The target was a protein from the Parcubacteria group containing the N-terminal domain of the ATP synthase F1 delta/epsilon subunit. Its binding site lay mostly on beta strands and their adjoining loops, and the binder was an antibody Fv.

Target sequence: MSSELQLKIISLKEVVYNDYVDSVTLPTKAGEITVLPHHAPLISHLAKGTLRARRRGSEGHPKAFDIQGGFMEITSNSRLTVLLG

Starting Fv: VH: QVQLVQSGAEVKKPGASVKVSCKGSGYTFTDHFIHWVRQAPGQRLEWIGEIKPKSGRARYNQKFKGRVTLTVDISASTAYMELSSLRSEDTAVYYCARESGKLGVIDIWGQGTLVTVSS VL: DVVMTQSPLSLPVTPGEPASISCRSSQSLLLGKKINMLNWYLQKPGQSPQLLIYGASNRASGVPDRFSGSGSGTDFTLKISRVEAEDVGVYYCMQDLEYPLTFGQGTKVEIK

Predicted starting complex, target first:
């Protein structure tokens, strides 16, 4: 079974995005990173900037989120959760 | 209102396969993950996997070692779980369940489908 | 896998009295120092599970005020302030932090 990268974005107690994606590029305080499936576990503070999520079949139309800061966490099994504001 | 309706009970022999259906109504089927969970008699609930209907992408509990396949038919608003190489310990009630879009949690469950595996 | 452990496994109660159910996880369920990825479900006799509490402490829609959840990290509690006859069934905690999603053993609440 293929492992999928799941992106879950939570803002003000509500889930505003929850789907499988092929990659996520996001601004951390240590620099911009790109998360792919099987990325090692990581917790980081987010900087101001743009989070971009890409999916096959959505070429040319990545989902973009402007963020002012927050937290990100990559757990084992390829789940990326982003906590905004 | 929001409802998940599953196919009827099945009796199978060891080594066979079973395919359980789960039809969603009262909500936008493609926007919500569908999870599958089973409960053997007297046992705790056990997560089998999940599927996002919009993309058909799925994730599985490794315990099932490729014996399970999750699929959807968007035009029929129906999710399917197929379990192959059945064993007697697969005897259980199989549930489908919807994940809430706003809360991100499993909130609505189907009525369950009893699958009995006996020789 | 994250192991979820409930206590007690059987809980006979007198109607009108409080009940308390413990759930412990083998690892912290606290995401981003803010959100506990812990839910509670009730499975009434002959029925499918229904959501009671999500995020450790938030009541689902339509769930009476007598149900409350608390705890953080690895230790969680579900309380029923005054048990009613309709509250009988098996209560499960579930973690939604790591795959596979895992449930506790269940706590069977009965009227004695």
């Amino acid at each position: 079974m293929s492992s999928e990268l799941q992106l879950k974005i939570i803002s003000l107690k509500e889930v505003v995005y929850n789907d499988y994606v092929d990659s996520v590029t996001l601004p951390t305080k240590a620099g911009e990173i790109t998360v792919l499936p099987h990325h090692a576990p990581l917790i980081s503070h987010l900087a101001k900037g743009t989070l971009r999520a890409r999916r096959r079949g959505s070429e040319g139309h990545p989902k973009a989120f402007d963020i002012q800061g927050g937290f990100m966490e990559i757990t084992s099994n390829s789940r990326l959760t982003v906590l905004l504001g | 209102q929001v409802q998940l309706v599953q196919s009827g009970a099945e009796v199978k022999k060891p080594g066979a396969s079973v395919k359980v259906s789960c039809k969603g109504s009262g909500y936008t089927f493609t926007d919500h993950f569908i999870h599958w969970v089973r409960q053997a008699p007297g046992q705790r609930l056990e997560w089998i996997g999940e599927i996002k209907p919009k993309s058909g992408r799925a994730r599985y509990n490794q315990k099932f070692k490729g014996r399970v396949t999750l699929t959807v038919d968007i035009s029929a608003s129906t999710a399917y779980m197929e379990l192959s190489s059945l064993r007697s310990e697969d005897t259980a009630v199989y549930y489908c369940a919807r994940e809430s879009g706003k809360l991100g949690v499993i909130d609505i469950w189907g009525q369950g489908t009893l699958v009995t595996v006996s020789s | 896998d994250v192991v979820m452990t409930q206590s007690p496994l059987s809980l006979p109660v007198t109607p009108g009295e409080p009940a308390s159910i413990s759930c412990r996880s083998s690892q912290s369920l606290l995401l981003g120092k803010k959100i506990n990825m812990l839910n509670w479900y009730l499975q009434k006799p002959g029925q499918s599970p229904q959501l009671l509490i999500y995020g450790a402490s938030n009541r689902a829609s339509g769930v009476p005020d007598r149900f409350s959840g608390s705890g953080s990290g690895t230790d969680f509690t579900l309380k029923i302030s005054r048990v009613e006859a309709e509250d009988v069934g098996v209560y499960y905690c579930m973690q939604d932090l790591e795959y596979p999603l895992t449930f506790g053993q269940g706590t069977k609440v009965e009227i004695k």

All structures and outcomes described here were predicted by computation, and none was measured. Residues are numbered sequentially along each chain, without an antibody numbering scheme.

At the start, the heavy chain gathered around target Asn18, Asp19 and Tyr20, while the light chain covered target Glu73, Thr75, Arg79 and Leu83. Each mutant was built on and compared with the reference, meaning the best design up to that point.

## Light L97Y

Light L97Y was predicted to stabilize the complex. In CDR-L3, the leucine had rested against target Thr75. Tyrosine kept that contact, lay against target Glu73 and hydrogen-bonded to it, and made a backbone hydrogen bond to target Arg79. A ring with a polar tip probably suited this polar surface better than a purely hydrophobic side chain. The mutant became the reference.

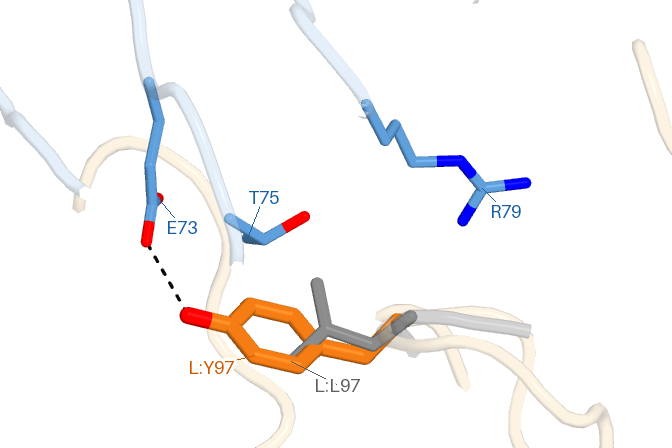
Light L97Y, with the old side chain in gray, the new one in orange, and target Glu73, Thr75 and Arg79 in blue. Each close-up shows one of several predicted models, with close polar atoms joined by dashes; the text follows the consensus of the predictions, so the two can differ.

## Heavy E50Y

Heavy E50Y seemed to hurt predicted binding badly. The CDR-H2 glutamate had contacted target Tyr20 and hydrogen-bonded to it, whereas the mutant could not be placed reliably on the target. The bulky ring may have been unable to reproduce the carboxylate's bond in the space available.

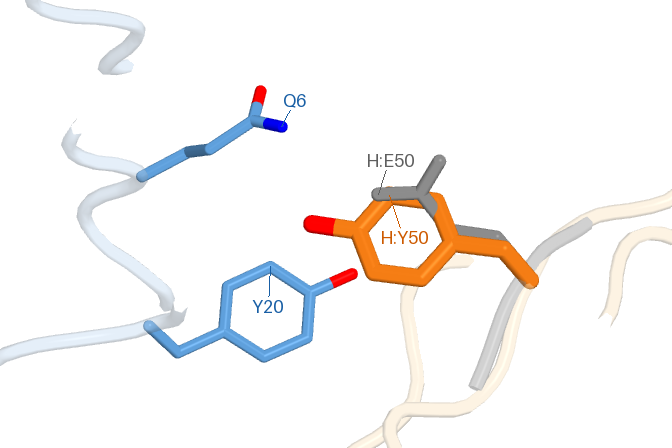
Heavy E50Y overlaid on the reference pose, near target Gln6 and Tyr20.

## Heavy F33Y

The heavy F33Y mutant was a far weaker predicted binder than the reference. The CDR-H1 phenylalanine had lain across target Asn18, Asp19 and Tyr20. Tyrosine gained a hydrogen bond to target Gln6 but left Asp19, and the Fv shifted. Heavy Lys52 lost its packing against target Asp19 and Tyr20, and heavy Arg57 lost its salt bridge to target Asp22. Accommodating the hydroxyl apparently cost more than its bond returned.

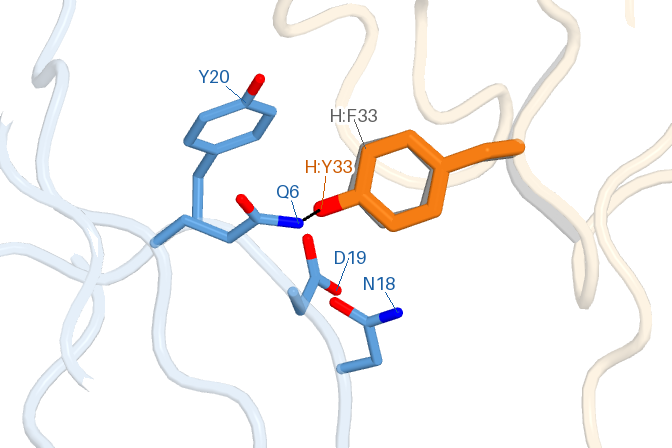
Heavy F33Y beside target Gln6, Asn18, Asp19 and Tyr20.

## Heavy E50I

With heavy E50I present, modelled binding appeared diminished. Isoleucine only grazed target Tyr20, and the glutamate's hydrogen bond disappeared, as did the one from the heavy Arg59 backbone to the same residue. Together with E50Y, this suggested that the position needed a compact hydrogen-bond acceptor.

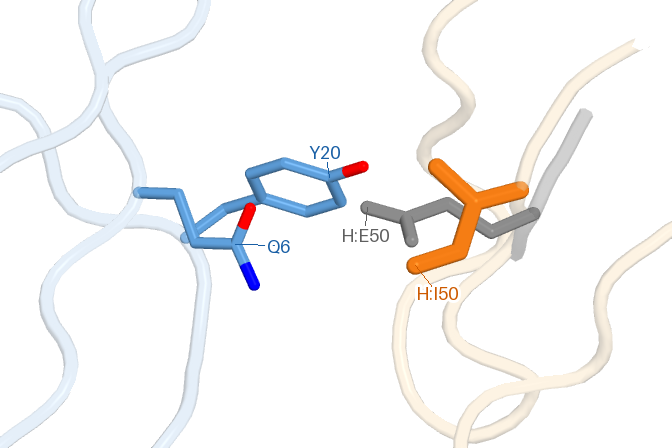
Heavy E50I with target Gln6 and Tyr20.

## Heavy G104L with light Y97V

Had heavy G104L and light Y97V been adopted, the target would have been held far more weakly, by prediction. The CDR-H3 glycine had bonded to target Lys8 through its backbone, and the light-chain tyrosine had engaged target Glu73, Thr75 and Arg79. No dependable arrangement emerged for the mutant. Crowding by leucine and the short reach of valine were both plausible causes.

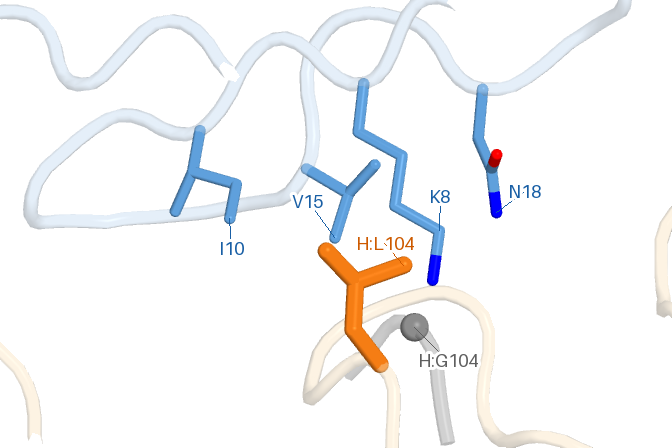
Heavy G104L among target Lys8, Ile10, Val15 and Asn18.

## Heavy S55R with heavy G104N

Predicted binding after heavy S55R and G104N was much weaker, and the position of the Fv was uncertain. The CDR-H2 serine had only brushed target Asp19 and Arg55. An arginine there might have been repelled by the target's arginine, or asparagine might have disturbed the glycine's backbone bond to target Lys8. The effects could not be separated.

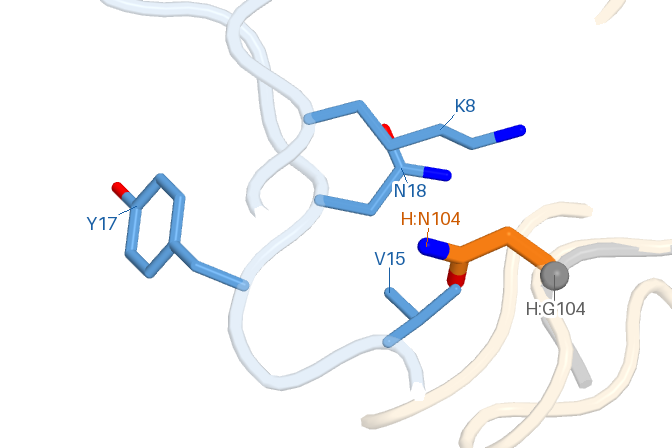
Heavy G104N overlaid on the reference pose, near target Lys8, Val15, Tyr17 and Asn18.

## Light E98Q

Light E98Q left the computed stability of the complex about unchanged. The CDR-L3 glutamate had hydrogen-bonded to target Thr75 and Ser76, while glutamine made only glancing contact with them and with target Arg79. Those bonds evidently added little, perhaps because water could replace them. The reference kept its glutamate.

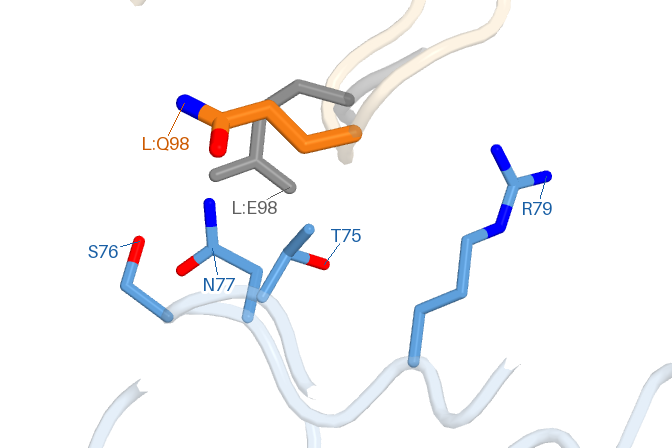
Light E98Q beside target Thr75, Ser76, Asn77 and Arg79.

## Heavy R57V with light D96V

Heavy R57V with light D96V looked very harmful to predicted binding. The CDR-H2 arginine had formed salt bridges with target Glu4 and Asp22 and leaned on Tyr20. The CDR-L3 aspartate had paired with target Lys8 and Arg79. Valine could supply neither charge, which probably explained why no convincing complex was found, though each substitution's share remained unknown.

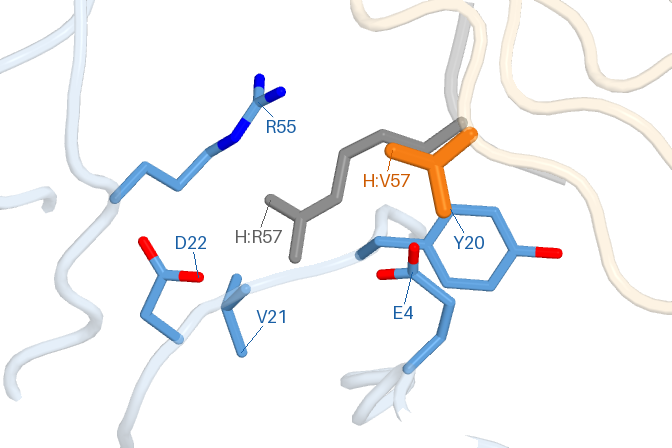
Heavy R57V overlaid on the reference pose, near target Glu4, Tyr20 and Asp22.

## Light G32D

The light G32D mutant was modelled as a much weaker binder than the reference and had no well-defined placement. The backbone of this CDR-L1 glycine had hydrogen-bonded to target Glu73. Aspartate would have put both bulk and negative charge beside that carboxylate, and either could have prevented the close approach.

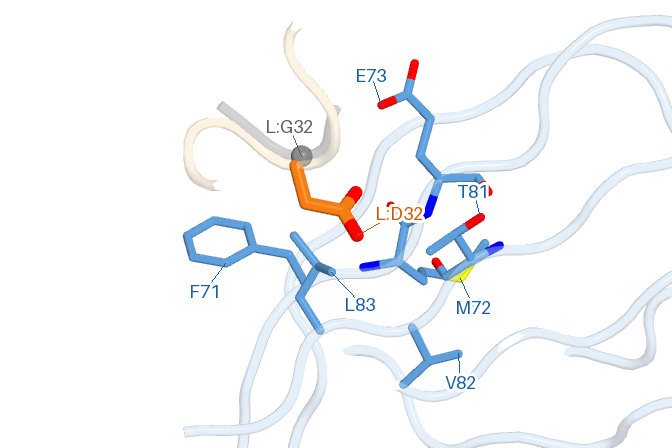
Light G32D overlaid on the reference pose, near target Phe71, Glu73, Thr81 and Leu83.

## Light L31T with light E98W

In the presence of light L31T and E98W, predicted binding appeared greatly diminished. The CDR-L1 leucine had sat against target Glu73 and Thr81, and the glutamate had bonded to target Thr75 and Ser76. The mutant's contacts were too uncertain to read. Since E98Q had been tolerated, lost leucine packing or the size of tryptophan seemed likelier causes than lost charge.

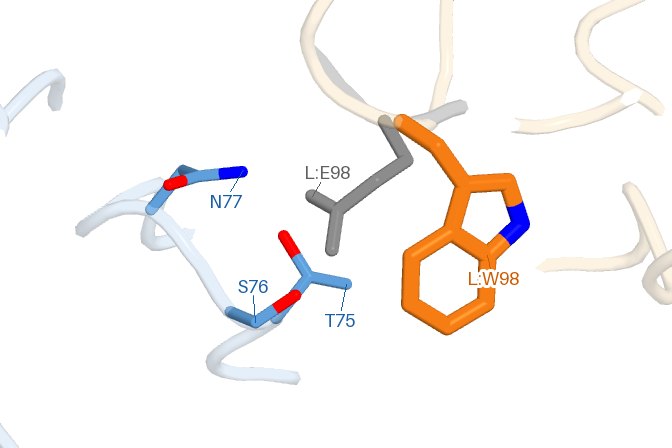
Light E98W overlaid on the reference pose, near target Thr75, Ser76 and Asn77.

## Heavy R59Q with light K33F

With heavy R59Q and light K33F adopted, the target was expected to be held more tightly. Light Lys33 in CDR-L1 had made no consistent contact, whereas phenylalanine settled against target Ile43 and Phe71, hydrophobic partners well suited to an aromatic ring.

In CDR-H2, glutamine gave up the arginine's hydrogen bonds to target Ser2, Asn77 and Ser78. It kept those to target Glu4 and Tyr20 and added packing against Tyr20. The new hydrophobic contact was an attractive explanation, but neither substitution was tested alone. Both joined light L97Y in the reference.

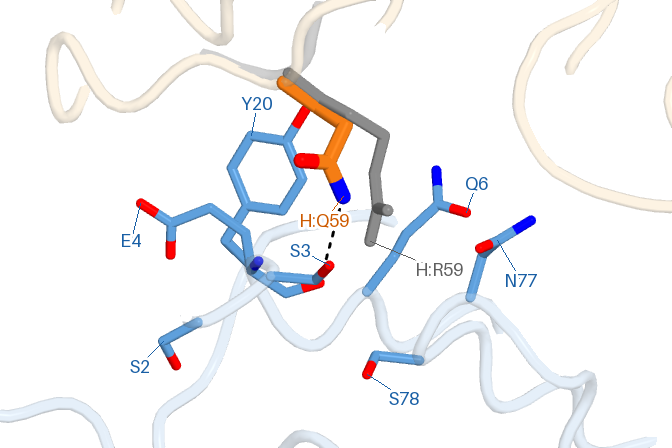
Heavy R59Q with target Ser2, Glu4, Tyr20, Asn77 and Ser78.

## Light P100M

Light P100M strongly destabilized the modelled complex. Neither residue at this CDR-L3 position made lasting contact with the target, so direct contacts did not explain the result. Elsewhere, light Asp96 lost its salt bridge to target Arg79, and heavy Gln59 lost its bonds to target Glu4 and Tyr20. The rigid proline may have held the loop and its neighbours in shape.

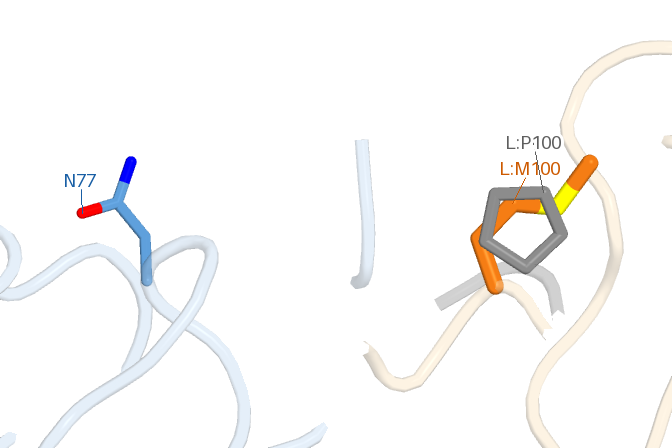
Light P100M with target Asn77.

## Heavy F33I

Heavy F33I seemed to damage predicted binding severely. It removed the ring that had spanned target Asn18, Asp19 and Tyr20, and no trustworthy binding geometry remained. Branched isoleucine probably could not replace that flat face. As tyrosine had also fared poorly, the fit appeared specific to phenylalanine.

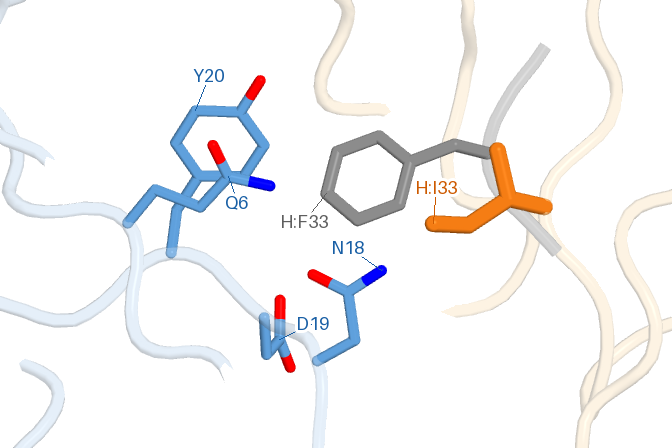
Heavy F33I beside target Gln6, Asn18, Asp19 and Tyr20.

## Heavy G104P with light Y99R

The mutant carrying heavy G104P and light Y99R was a weaker predicted binder than the reference. Proline traded the glycine's backbone bond to target Lys8 for packing against target Ile10 and Val15, and heavy Glu99 gained a salt bridge to that lysine.

In CDR-L3, arginine kept the tyrosine's contacts with target Asn77 and Arg79, but lost its hydrogen bond to target Gln6 and brought positive charge close to Arg79. Heavy Gln59 also lost its hydrogen bonds to the target. These costs presumably outweighed the gains, although neither substitution could be singled out.

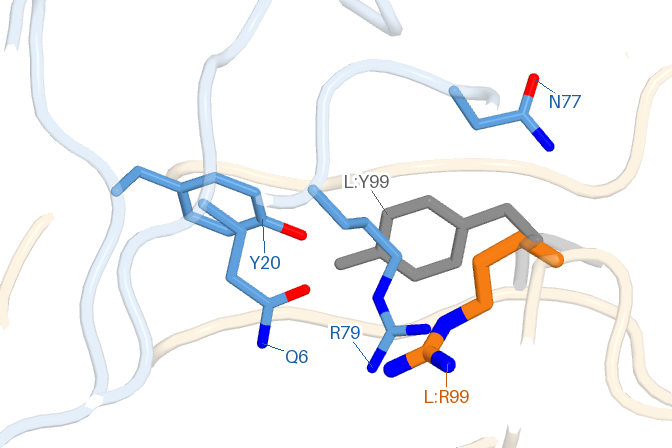
Light Y99R among target Gln6, Tyr20, Asn77 and Arg79.

## Heavy K102L with light Y97L

With heavy K102L and light Y97L present, computed binding appeared sharply diminished, and the Fv could not be positioned with confidence. The CDR-H3 lysine had formed a salt bridge with target Glu14 and a backbone-to-backbone bond with target Val15. Leucine removed that charge, while the light-chain reversion undid an earlier gain. Both may have contributed.

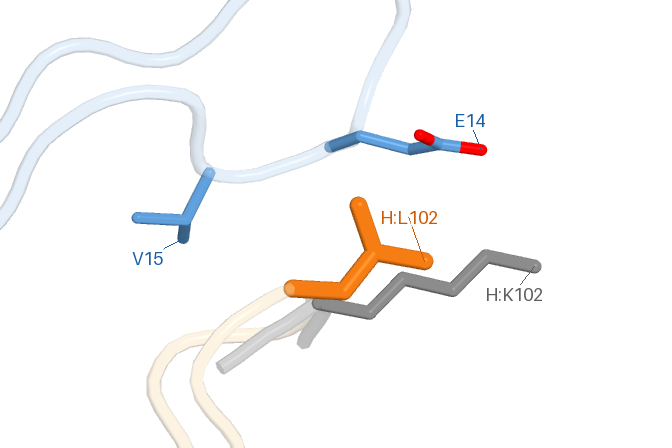
Heavy K102L overlaid on the reference pose, near target Glu14 and Val15.

## Light Y99S

Binding after light Y99S was predicted to be far weaker. Serine kept the backbone bond to target Asn77 but lost the hydrogen bond to target Gln6 and the packing against Asn77 and Arg79. The Fv shifted, and heavy Lys52 and Gln59 lost contacts too. The tyrosine probably helped to seat both chains.

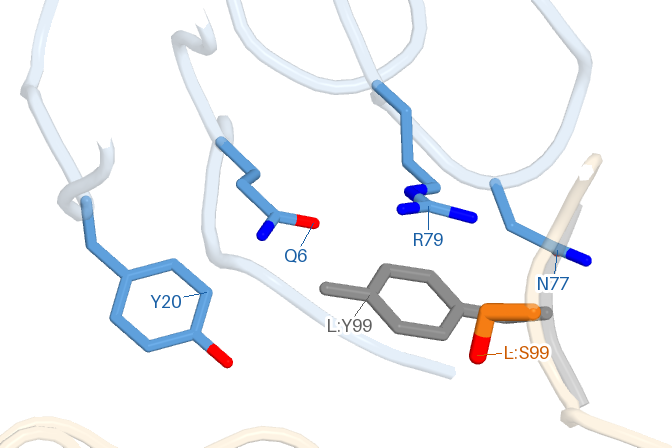
Light Y99S among target Gln6, Tyr20, Asn77 and Arg79.

## The resulting design and the target's preferences

The best design carried heavy R59Q, light K33F and light L97Y. It was predicted to bind far better than the starting Fv, with moderate confidence in the modelled interface.

Final Fv: VH: QVQLVQSGAEVKKPGASVKVSCKGSGYTFTDHFIHWVRQAPGQRLEWIGEIKPKSGRAQYNQKFKGRVTLTVDISASTAYMELSSLRSEDTAVYYCARESGKLGVIDIWGQGTLVTVSS VL: DVVMTQSPLSLPVTPGEPASISCRSSQSLLLGFKINMLNWYLQKPGQSPQLLIYGASNRASGVPDRFSGSGSGTDFTLKISRVEAEDVGVYYCMQDYEYPLTFGQGTKVEIK

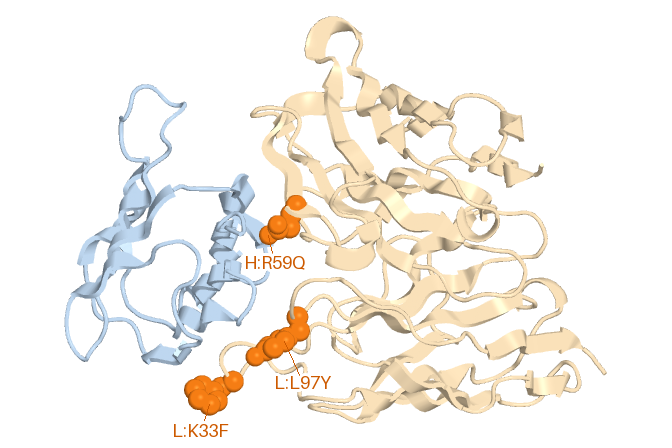
The whole final complex, with the target in pale blue, the binder in pale orange and the side chains that differ from the start as orange spheres.

On the heavy chain, the predictions favored phenylalanine at 33 and a hydrogen-bonding glutamate at 50, both against target Tyr20. On the light chain, they favored tyrosines at 97 and 99, combining packing with hydrogen bonds to target Glu73 and Gln6, respectively. Light Phe33 against target Ile43 and Phe71 was favored jointly with heavy Gln59. Paired substitutions gave less direct support for keeping light Leu31, heavy Gly104 and the charges of heavy Arg57, heavy Lys102 and light Asp96, which complemented the target's own.

The predictions disfavored replacing light Gly32 with an acid beside target Glu73, exchanging light Pro100 for methionine despite its lack of steady contact, and shrinking the rings at heavy 33 or light 99. Even an added hydroxyl at heavy 33 was costly, whereas light 98 accepted glutamine with little predicted change.